# Fitting a nanobody to the charges and leucines of VP5

How does a binder cover a surface that is both oily and charged? This site on VP5 combines exposed leucines with an arginine and an aspartate. Burying the leucines is favorable, but a charge that loses its water needs a well-placed partner in return.

The VP5 sequence is: MKIYTIYDRKGEIMAPPFPAVNNALAIRQFQFLCTRPGSVEQPNTLHDCPEDFALYYIGEFDDKTMKYTENYPATLLSSALDYVSVKE

The starting nanobody is: QVQLQESGGGLVQPGGSLRLSCAASGSSIRNYNMGWYRQAPGKQREQVATIDRYGFAEYADSVKGRFTISRDNAKNTVYLQMNSLKPEDTAVYYCNAHRVSYYGDLKESWGQGTQVTVSS

Backbone model:
Amino acid sequence: MKIYTIYDRKGEIMAPPFPAVNNALAIRQFQFLCTRPGSVEQPNTLHDCPEDFALYYIGEFDDKTMKYTENYPATLLSSALDYVSVKE
Amino acid sequence: QVQLQESGGGLVQPGGSLRLSCAASGSSIRNYNMGWYRQAPGKQREQVATIDRYGFAEYADSVKGRFTISRDNAKNTVYLQMNSLKPEDTAVYYCNAHRVSYYGDLKESWGQGTQVTVSS
């Protein structure tokens, strides 16, 4: 299965690496995370600061052998700006 | 898809400067994430600098403050300004363009590469 991460350009917030079957499913999950508005109790910086966050493909994990194969350099798949507009 | 042609490489003394150009044809680079990568003999290819379709740049630590990536969508060209060059910067430099389709498919193109040699 493929492994992804959300990169914070300012280095302040990092999501743990997460698996998905393919790029399309990882992108859909990233889009969902970016498009949820935050609240005082549950801020969402992906929505509020979309210029800082991007989705990367970083490698592949084989469930049967437990081997990890790095995708280096990591592949930029999507920016949070693809889904969230910066307010005027 | 998009086709890429690098230019501007060559031999330069330490401390010198070069400007690499990556001219794109076949498609506009407007919707592509662009980058410069390099590979020295016997080493793994490494990312040097990237610039996404929104204009945000990222740099390898080894080149921060010395290299600047830029894009000119009207000229369909990406540039790498390399200042304060060091012998460690000697490599073949490759231009890359990639985008991800609506269905998650990676569309990627590489140039043929241009040699940069930093030597006294």
């Amino acid at each position: 299965m493929k492994i992804y991460t959300i990169y914070d350009r300012k280095g302040e917030i990092m999501a743990p690496p997460f698996p998905a079957v393919n790029n399309a499913l990882a992108i859909r999950q990233f889009q969902f995370l970016c498009t949820r508005p935050g609240s005082v109790e549950q801020p969402n910086t992906l929505h509020d600061c979309p210029e800082d966050f991007a989705l990367y493909y970083i490698g592949e994990f084989d469930d049967k052998t437990m081997k990890y194969t790095e995708n280096y350099p990591a592949t930029l798949l999507s920016s949070a700006l693809d889904y969230v507009s910066v307010k005027e | 898809q998009v086709q890429l042609q690098e230019s501007g490489g060559g031999l330069v003394q330490p401390g010198g400067s070069l400007r690499l150009s990556c001219a794109a044809s076949g498609s506009s680079i407007r919707n592509y994430n662009m980058g410069w990568y390099r590979q020295a003999p016997g080493k793994q290819r490494e990312q040097v600098a990237t610039i996404d379709r929104y204009g945000f740049a990222e740099y390898a630590d080894s080149v921060k403050g010395r290299f600047t990536i830029s894009r000119d969508n009207a000229k369909n060209t990406v540039y790498l300004q390399m200042n304060s060059l060091k012998p460690e910067d000697t490599a073949v430099y490759y231009c890359n363009a990639h985008r991800v389709s609506y269905y998650g498919d990676l569309k990627e193109s590489w140039g043929q590469g241009t040699q940069v040699t930093v030597s006294s």

Residues are numbered sequentially along each chain, without an antibody numbering scheme. All structures and changes in binding here are predictions, not measurements.

Initially, the nanobody's CDR2 loop spans VP5's Arg9, Leu81 and Asp82, while CDR3 lies along the strand from Thr75 to Leu77 and reaches Asn23. Each mutant edits the nanobody and is compared with the current lead, the best design so far.

## CDR2 and its neighbors in CDR3

What happens with tyrosine in place of both Phe56 and His98? The mutant ranks higher and becomes the current lead. Position 56 stays against VP5's Arg9 but leaves Glu51 and Leu81, while position 98 keeps its hydrogen bond to the target's Leu76 backbone. The nanobody's Asp52 gains contact with Leu76, and its Glu58 trades a salt bridge to Arg9 for a hydrogen bond to VP5's own Tyr56. With other contacts lost too, the gain has no obvious single source.

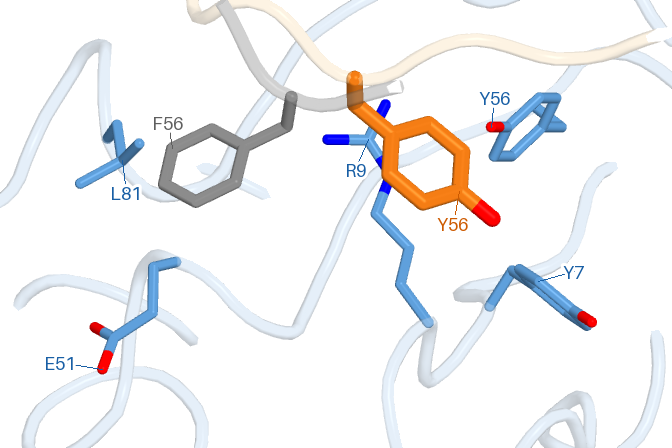
Tyrosine in place of Phe56 near VP5's Arg9, Glu51 and Leu81, with the old side chain gray, the new one orange and target residues blue. Dashes in these pictures mark polar contacts in a single prediction; the discussion ignores those that don't recur across predictions.

How does glutamate in place of Asp52 fare alongside asparagine in place of Tyr54? The pair ranks far lower, with no reliable binding pose. Asp52 forms a salt bridge with VP5's Arg9, while Tyr54 rests against the target's Ser79 and Leu81 and hydrogen-bonds to Leu81 and Asp82. Glutamate keeps the charge, but asparagine probably cannot match the ring's reach.

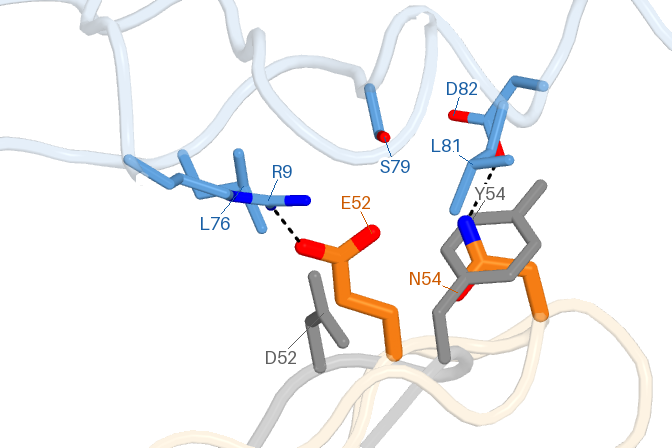
Glutamate in place of Asp52 and asparagine in place of Tyr54, near VP5's Arg9, Leu81 and Asp82.

What about lysine in place of Arg53, with aspartate in place of Tyr103? This mutant ranks higher, and both edits carry forward. Lysine preserves the salt bridge to VP5's Asp82, and position 103 only grazes the target's Ala24 either way. These unchanged contacts leave the improvement unexplained.

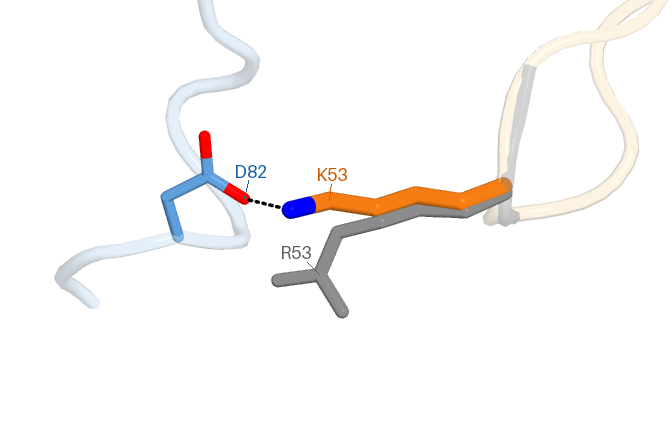
Lysine in place of Arg53, beside VP5's Asp82.

Does threonine in place of Asp52 suit phenylalanine in place of Tyr56? The result ranks far lower, and its placement on VP5 is uncertain. Both positions face the target's Arg9 in the current lead. Threonine cannot form a salt bridge, a plausible cost, though the lost hydroxyl may contribute.

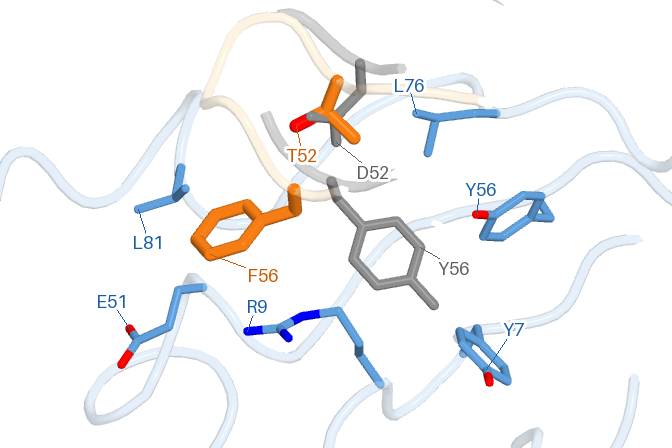
Threonine in place of Asp52 and phenylalanine in place of Tyr56, around VP5's Arg9 and Leu76.

What follows from glycine in place of Tyr54 and serine in place of Gly104? The design ranks far lower and finds no convincing pose. Glycine removes the entire side chain lying against VP5's Ser79 and Leu81. In CDR3, Gly104 hydrogen-bonds through its backbone to the target's Asn23, and serine may restrict the loop shape that permits this.

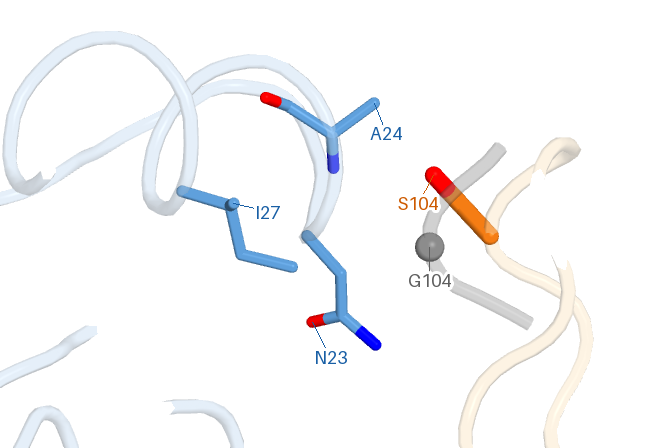
Serine in place of Gly104, overlaid on the earlier pose near VP5's Asn23, Ala24 and Ile27.

And asparagine in place of Lys53, with leucine in place of Tyr98? This combination ranks far lower, without a dependable model of the complex. Neutral asparagine gives up the charge pairing with VP5's Asp82. Leucine replaces a residue that leans on the target's Thr75 and hydrogen-bonds to the Leu76 backbone. Either loss could be responsible.

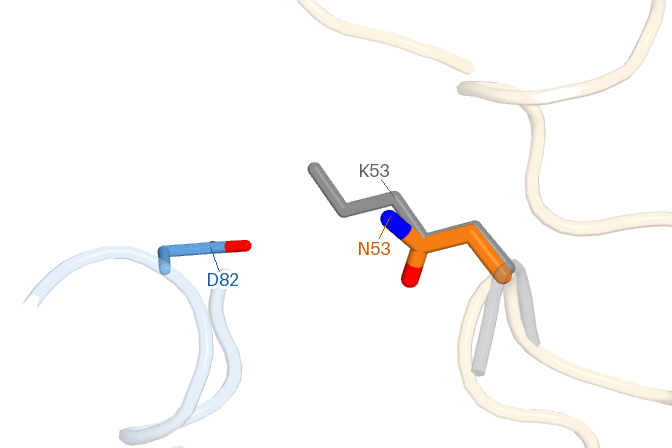
Asparagine in place of Lys53, overlaid on the earlier pose beside VP5's Asp82.

## The aromatic positions of CDR2 and their surroundings

Where do serine in place of Tyr54 and phenylalanine in place of Tyr56 leave the design? It ranks far lower, with no trustworthy pose. Serine retains a hydroxyl, but probably holds it too close to the loop to reach VP5's Leu81 and Asp82. The ring beside the target's Arg9 also loses its polar tip.

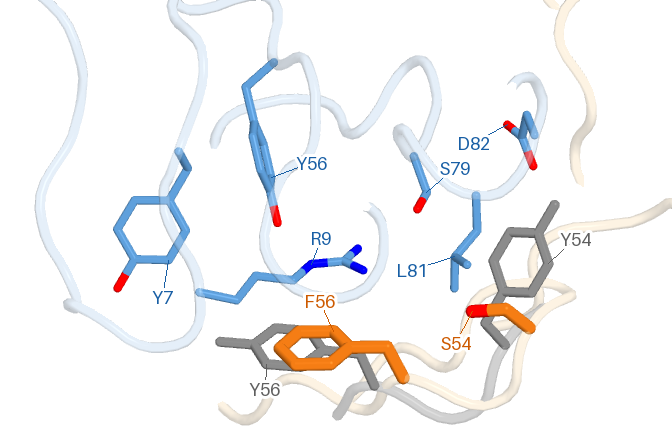
Serine in place of Tyr54 and phenylalanine in place of Tyr56, near VP5's Arg9, Leu81 and Asp82.

Can two residues trade places, with tyrosine in place of Asp52 and aspartate in place of Tyr56? The swap ranks far lower and yields no settled complex. The loop keeps its composition, which suggests that VP5's Arg9 needs the acid and ring in particular positions. Tyrosine might also crowd the target's Leu76.

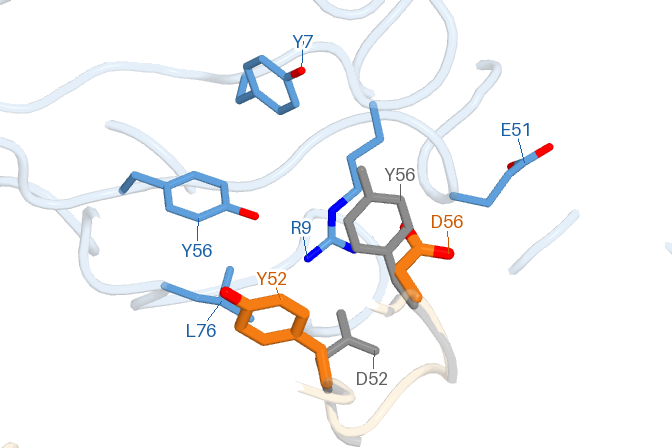
Tyrosine in place of Asp52 and aspartate in place of Tyr56, overlaid on the earlier pose near VP5's Arg9 and Leu76.

What does arginine in place of Tyr54 do, together with valine in place of Leu106? The mutant ranks far lower. Arginine makes a salt bridge with VP5's Asp82 and keeps the hydrogen bond to the Leu81 backbone, but loses the Ser79 contact and the bond to Asp82's backbone. Valine gives up a faint contact with the target's Thr75. The new charge pair apparently does not offset these changes.

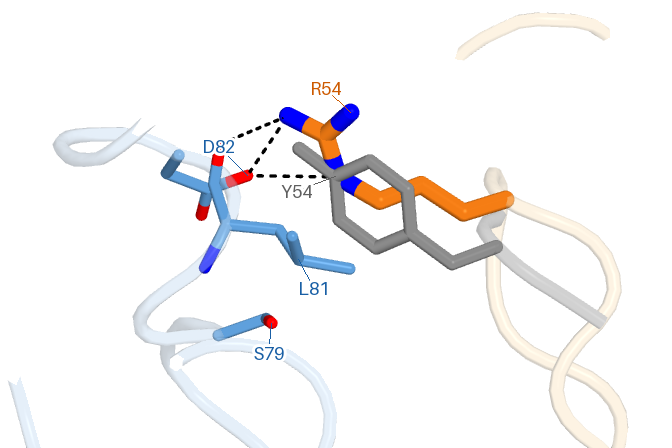
Arginine in place of Tyr54, near VP5's Ser79, Leu81 and Asp82.

How about leucine in place of Asn33, plus glutamate in place of Tyr56? These edits rank far lower, leaving the binding geometry unresolved. Asn33, in CDR1, only brushes VP5's Leu76, and Tyr56 rests against its Arg9. Both replacements look complementary, but glutamate lacks the flat face that an aromatic ring can offer arginine, which may matter more than added charge.

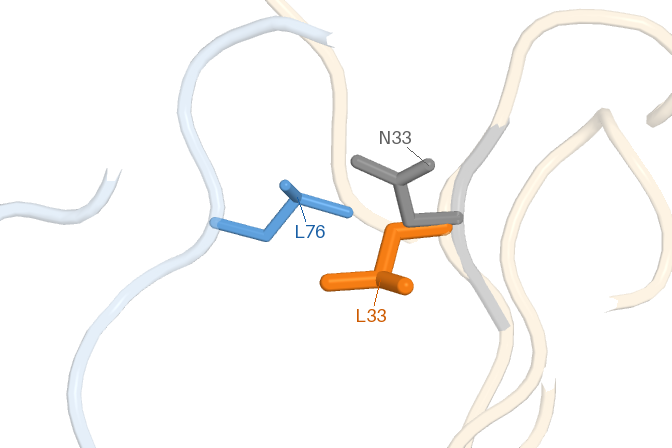
Leucine in place of Asn33, overlaid on the earlier pose beside VP5's Leu76.

Is there room for glutamine in place of Asp52 and methionine in place of Tyr54? The pair ranks far lower, and no credible pose emerges. Glutamine offers VP5's Arg9 no negative charge. Methionine could cover the target's Leu81, but cannot reproduce tyrosine's hydrogen bonds, so both ends of the CDR2 contact probably suffer.

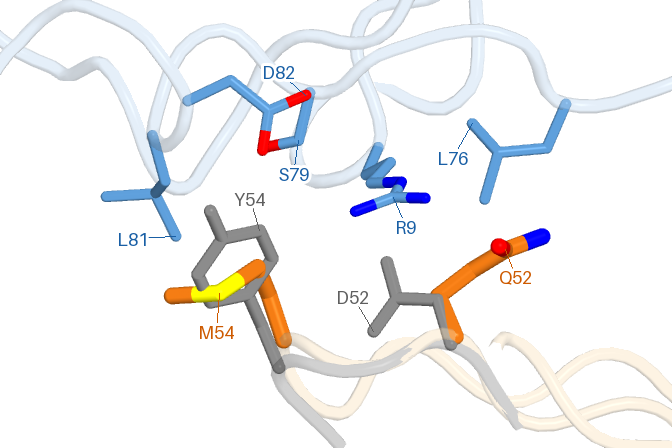
Glutamine in place of Asp52 and methionine in place of Tyr54, overlaid on the earlier pose near VP5's Arg9, Leu81 and Asp82.

What comes of aspartate in place of Tyr56 and tryptophan in place of Glu58? This design ranks far lower and cannot be placed with confidence. It removes the ring against VP5's Arg9 and the carboxylate that hydrogen-bonds to VP5's Tyr56. A larger ring farther along the loop appears to be no substitute.

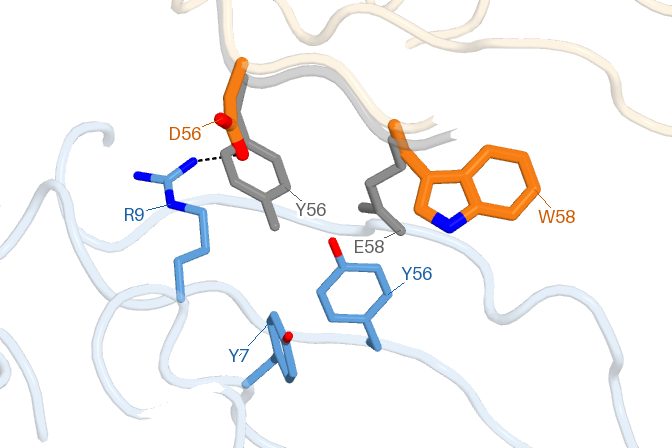
Aspartate in place of Tyr56 and tryptophan in place of Glu58, near VP5's Tyr7, Arg9 and Tyr56.

## The CDR3 rim and the charged patch

What is the effect of isoleucine in place of both Leu106 and Lys107? The mutant ranks higher and takes over as the current lead. Ile106 lightly touches VP5's Thr75 and Leu77, dropping leucine's slight contact with Asn23. Position 107 has no lasting target contact before or after. Branched side chains might steady the loop, but the contacts do not explain the gain.

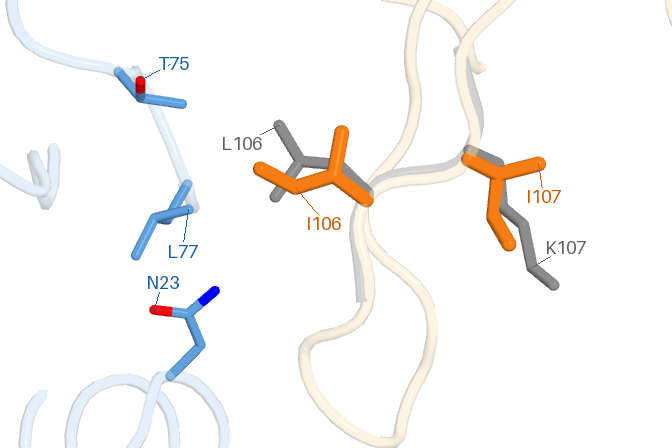
Isoleucine in place of Leu106 and Lys107, with VP5's Asn23, Thr75 and Leu77.

How does glutamate in place of Asp52 do with serine in place of Asp103? It ranks lower. Glutamate retains the contacts with VP5's Arg9 and Leu76, and serine still skims its Ala24. However, the nanobody's Tyr54 loses its hydrogen bond to the target's Asp82 backbone, hinting that the longer acid nudges CDR2.

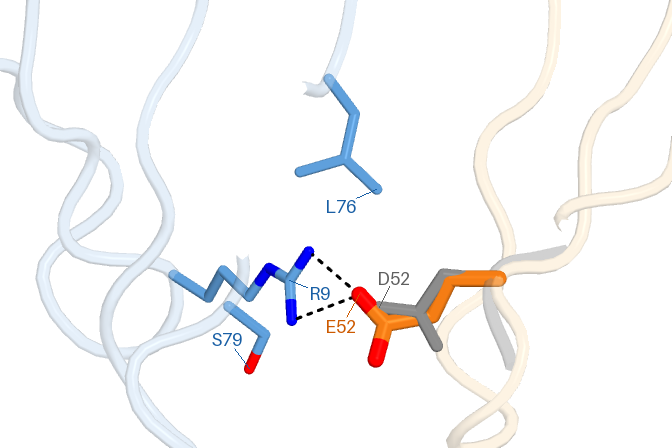
Glutamate in place of Asp52, near VP5's Arg9, Leu76 and Ser79.

What if the loop carries histidine in place of Lys53 and methionine in place of Tyr54? The design ranks far lower, with its pose in doubt. Histidine is mostly uncharged at neutral pH, and methionine has no hydroxyl, so VP5's Asp82 likely loses both its salt bridge and its hydrogen bonds.

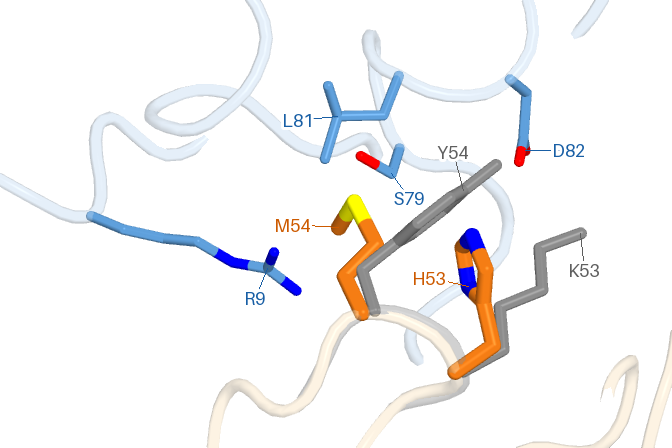
Histidine in place of Lys53 and methionine in place of Tyr54, overlaid on the earlier pose near VP5's Leu81 and Asp82.

## The side chains over Arg9, the leucines and Asp82

How do phenylalanine in place of Tyr56 and leucine in place of Val100 compare? Together they rank far lower. Position 56 still meets VP5's Arg9, and position 100 still meets its Leu77. The missing hydroxyl or the extra bulk could matter, but the contacts give no answer.

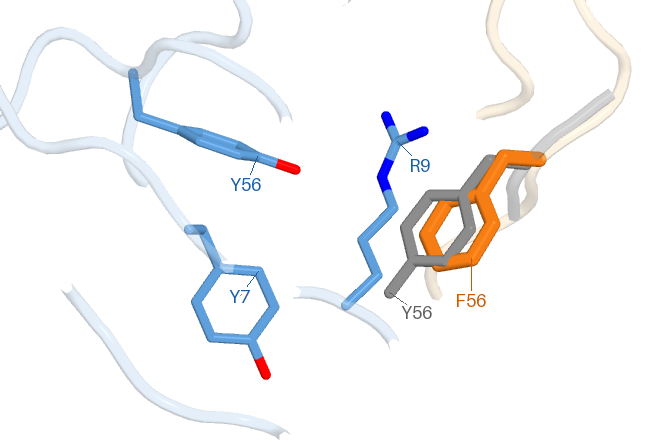
Phenylalanine in place of Tyr56, near VP5's Tyr7, Arg9 and Tyr56.

And phenylalanine in place of Tyr56 with tyrosine in place of Asp103? This return to two starting residues ranks lower. The contact with VP5's Arg9 and the glancing one with Ala24 both persist, so the cause is unclear. Every mutant restoring Phe56 so far ranks lower, though always with a second edit.

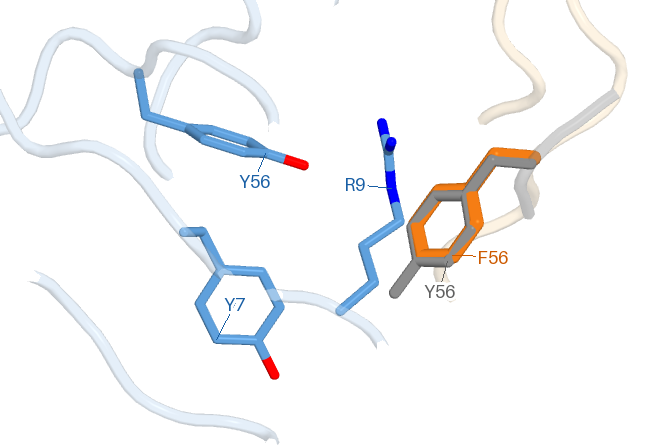
Phenylalanine in place of Tyr56, with VP5's Arg9 and the tyrosines Tyr7 and Tyr56.

What does methionine in place of Asn33 bring, alongside valine in place of Lys53? The outcome ranks far lower. Methionine makes fuller contact with VP5's Leu76, but valine loses the salt bridge to Asp82 and has no steady partner. The added hydrophobic contact seemingly cannot pay for the lost charge pair.

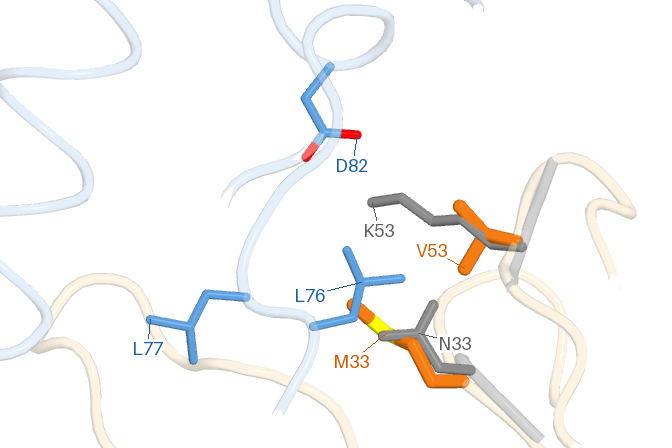
Methionine in place of Asn33 and valine in place of Lys53, with VP5's Leu76, Leu77 and Asp82.

What about phenylalanine in place of Tyr54, with valine in place of Ile106? The mutant ranks far lower. The ring still lies against VP5's Ser79, Leu81 and Asp82, but its hydrogen bonds vanish. Valine exchanges a faint contact with the target's Thr75 for one with Asn23. The hydroxyl is the likelier explanation, though its effect is not isolated.

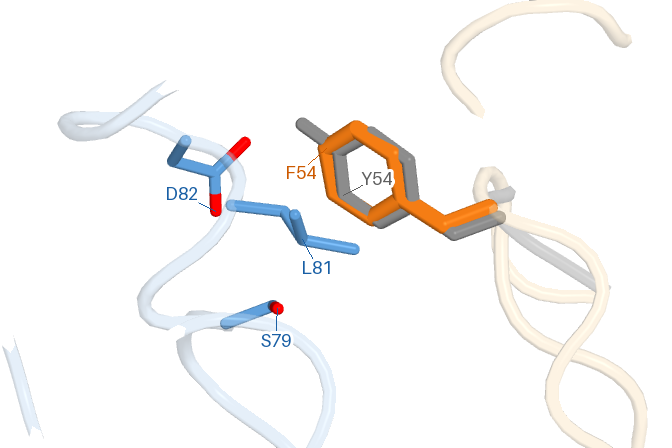
Phenylalanine in place of Tyr54, near VP5's Ser79, Leu81 and Asp82.

## What VP5 asks of a binder

The best design overall carries Lys53, Tyr56, Tyr98, Asp103, Ile106 and Ile107. It ranks far higher than the starting nanobody, and its predicted interface is moderately confident.

Its sequence is: QVQLQESGGGLVQPGGSLRLSCAASGSSIRNYNMGWYRQAPGKQREQVATIDKYGYAEYADSVKGRFTISRDNAKNTVYLQMNSLKPEDTAVYYCNAYRVSYDGDIIESWGQGTQVTVSS

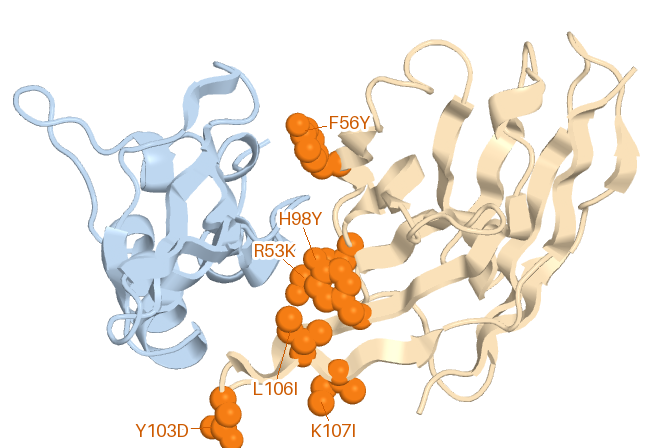
The final complex, with VP5 pale blue, the nanobody pale orange and side chains that differ from the start as orange spheres.

Because edits always come in pairs, individual preferences remain inferences. The predictions favor a CDR2 with a short acid at 52 for VP5's Arg9, a positive charge at 53 for its Asp82, and tyrosine at 54, supplying both a ring and a hydroxyl around the target's Leu81 and Asp82. They also favor tyrosine at 56 against Arg9, with Glu58 retained to hydrogen-bond to VP5's Tyr56.

In CDR3, the preferred design puts Tyr98 by the target's Thr75 and Leu76 backbone, compact Val100 against Leu77, and Gly104 by Asn23. Asp103, Ile106 and Ile107 accompany predicted gains while making little or no contact.

The predictions argue against neutralizing 52 or 53, replacing Tyr54, or putting an acid at 56 simply because an arginine is nearby. On this surface, they favor charges and hydroxyls held at just the right reach.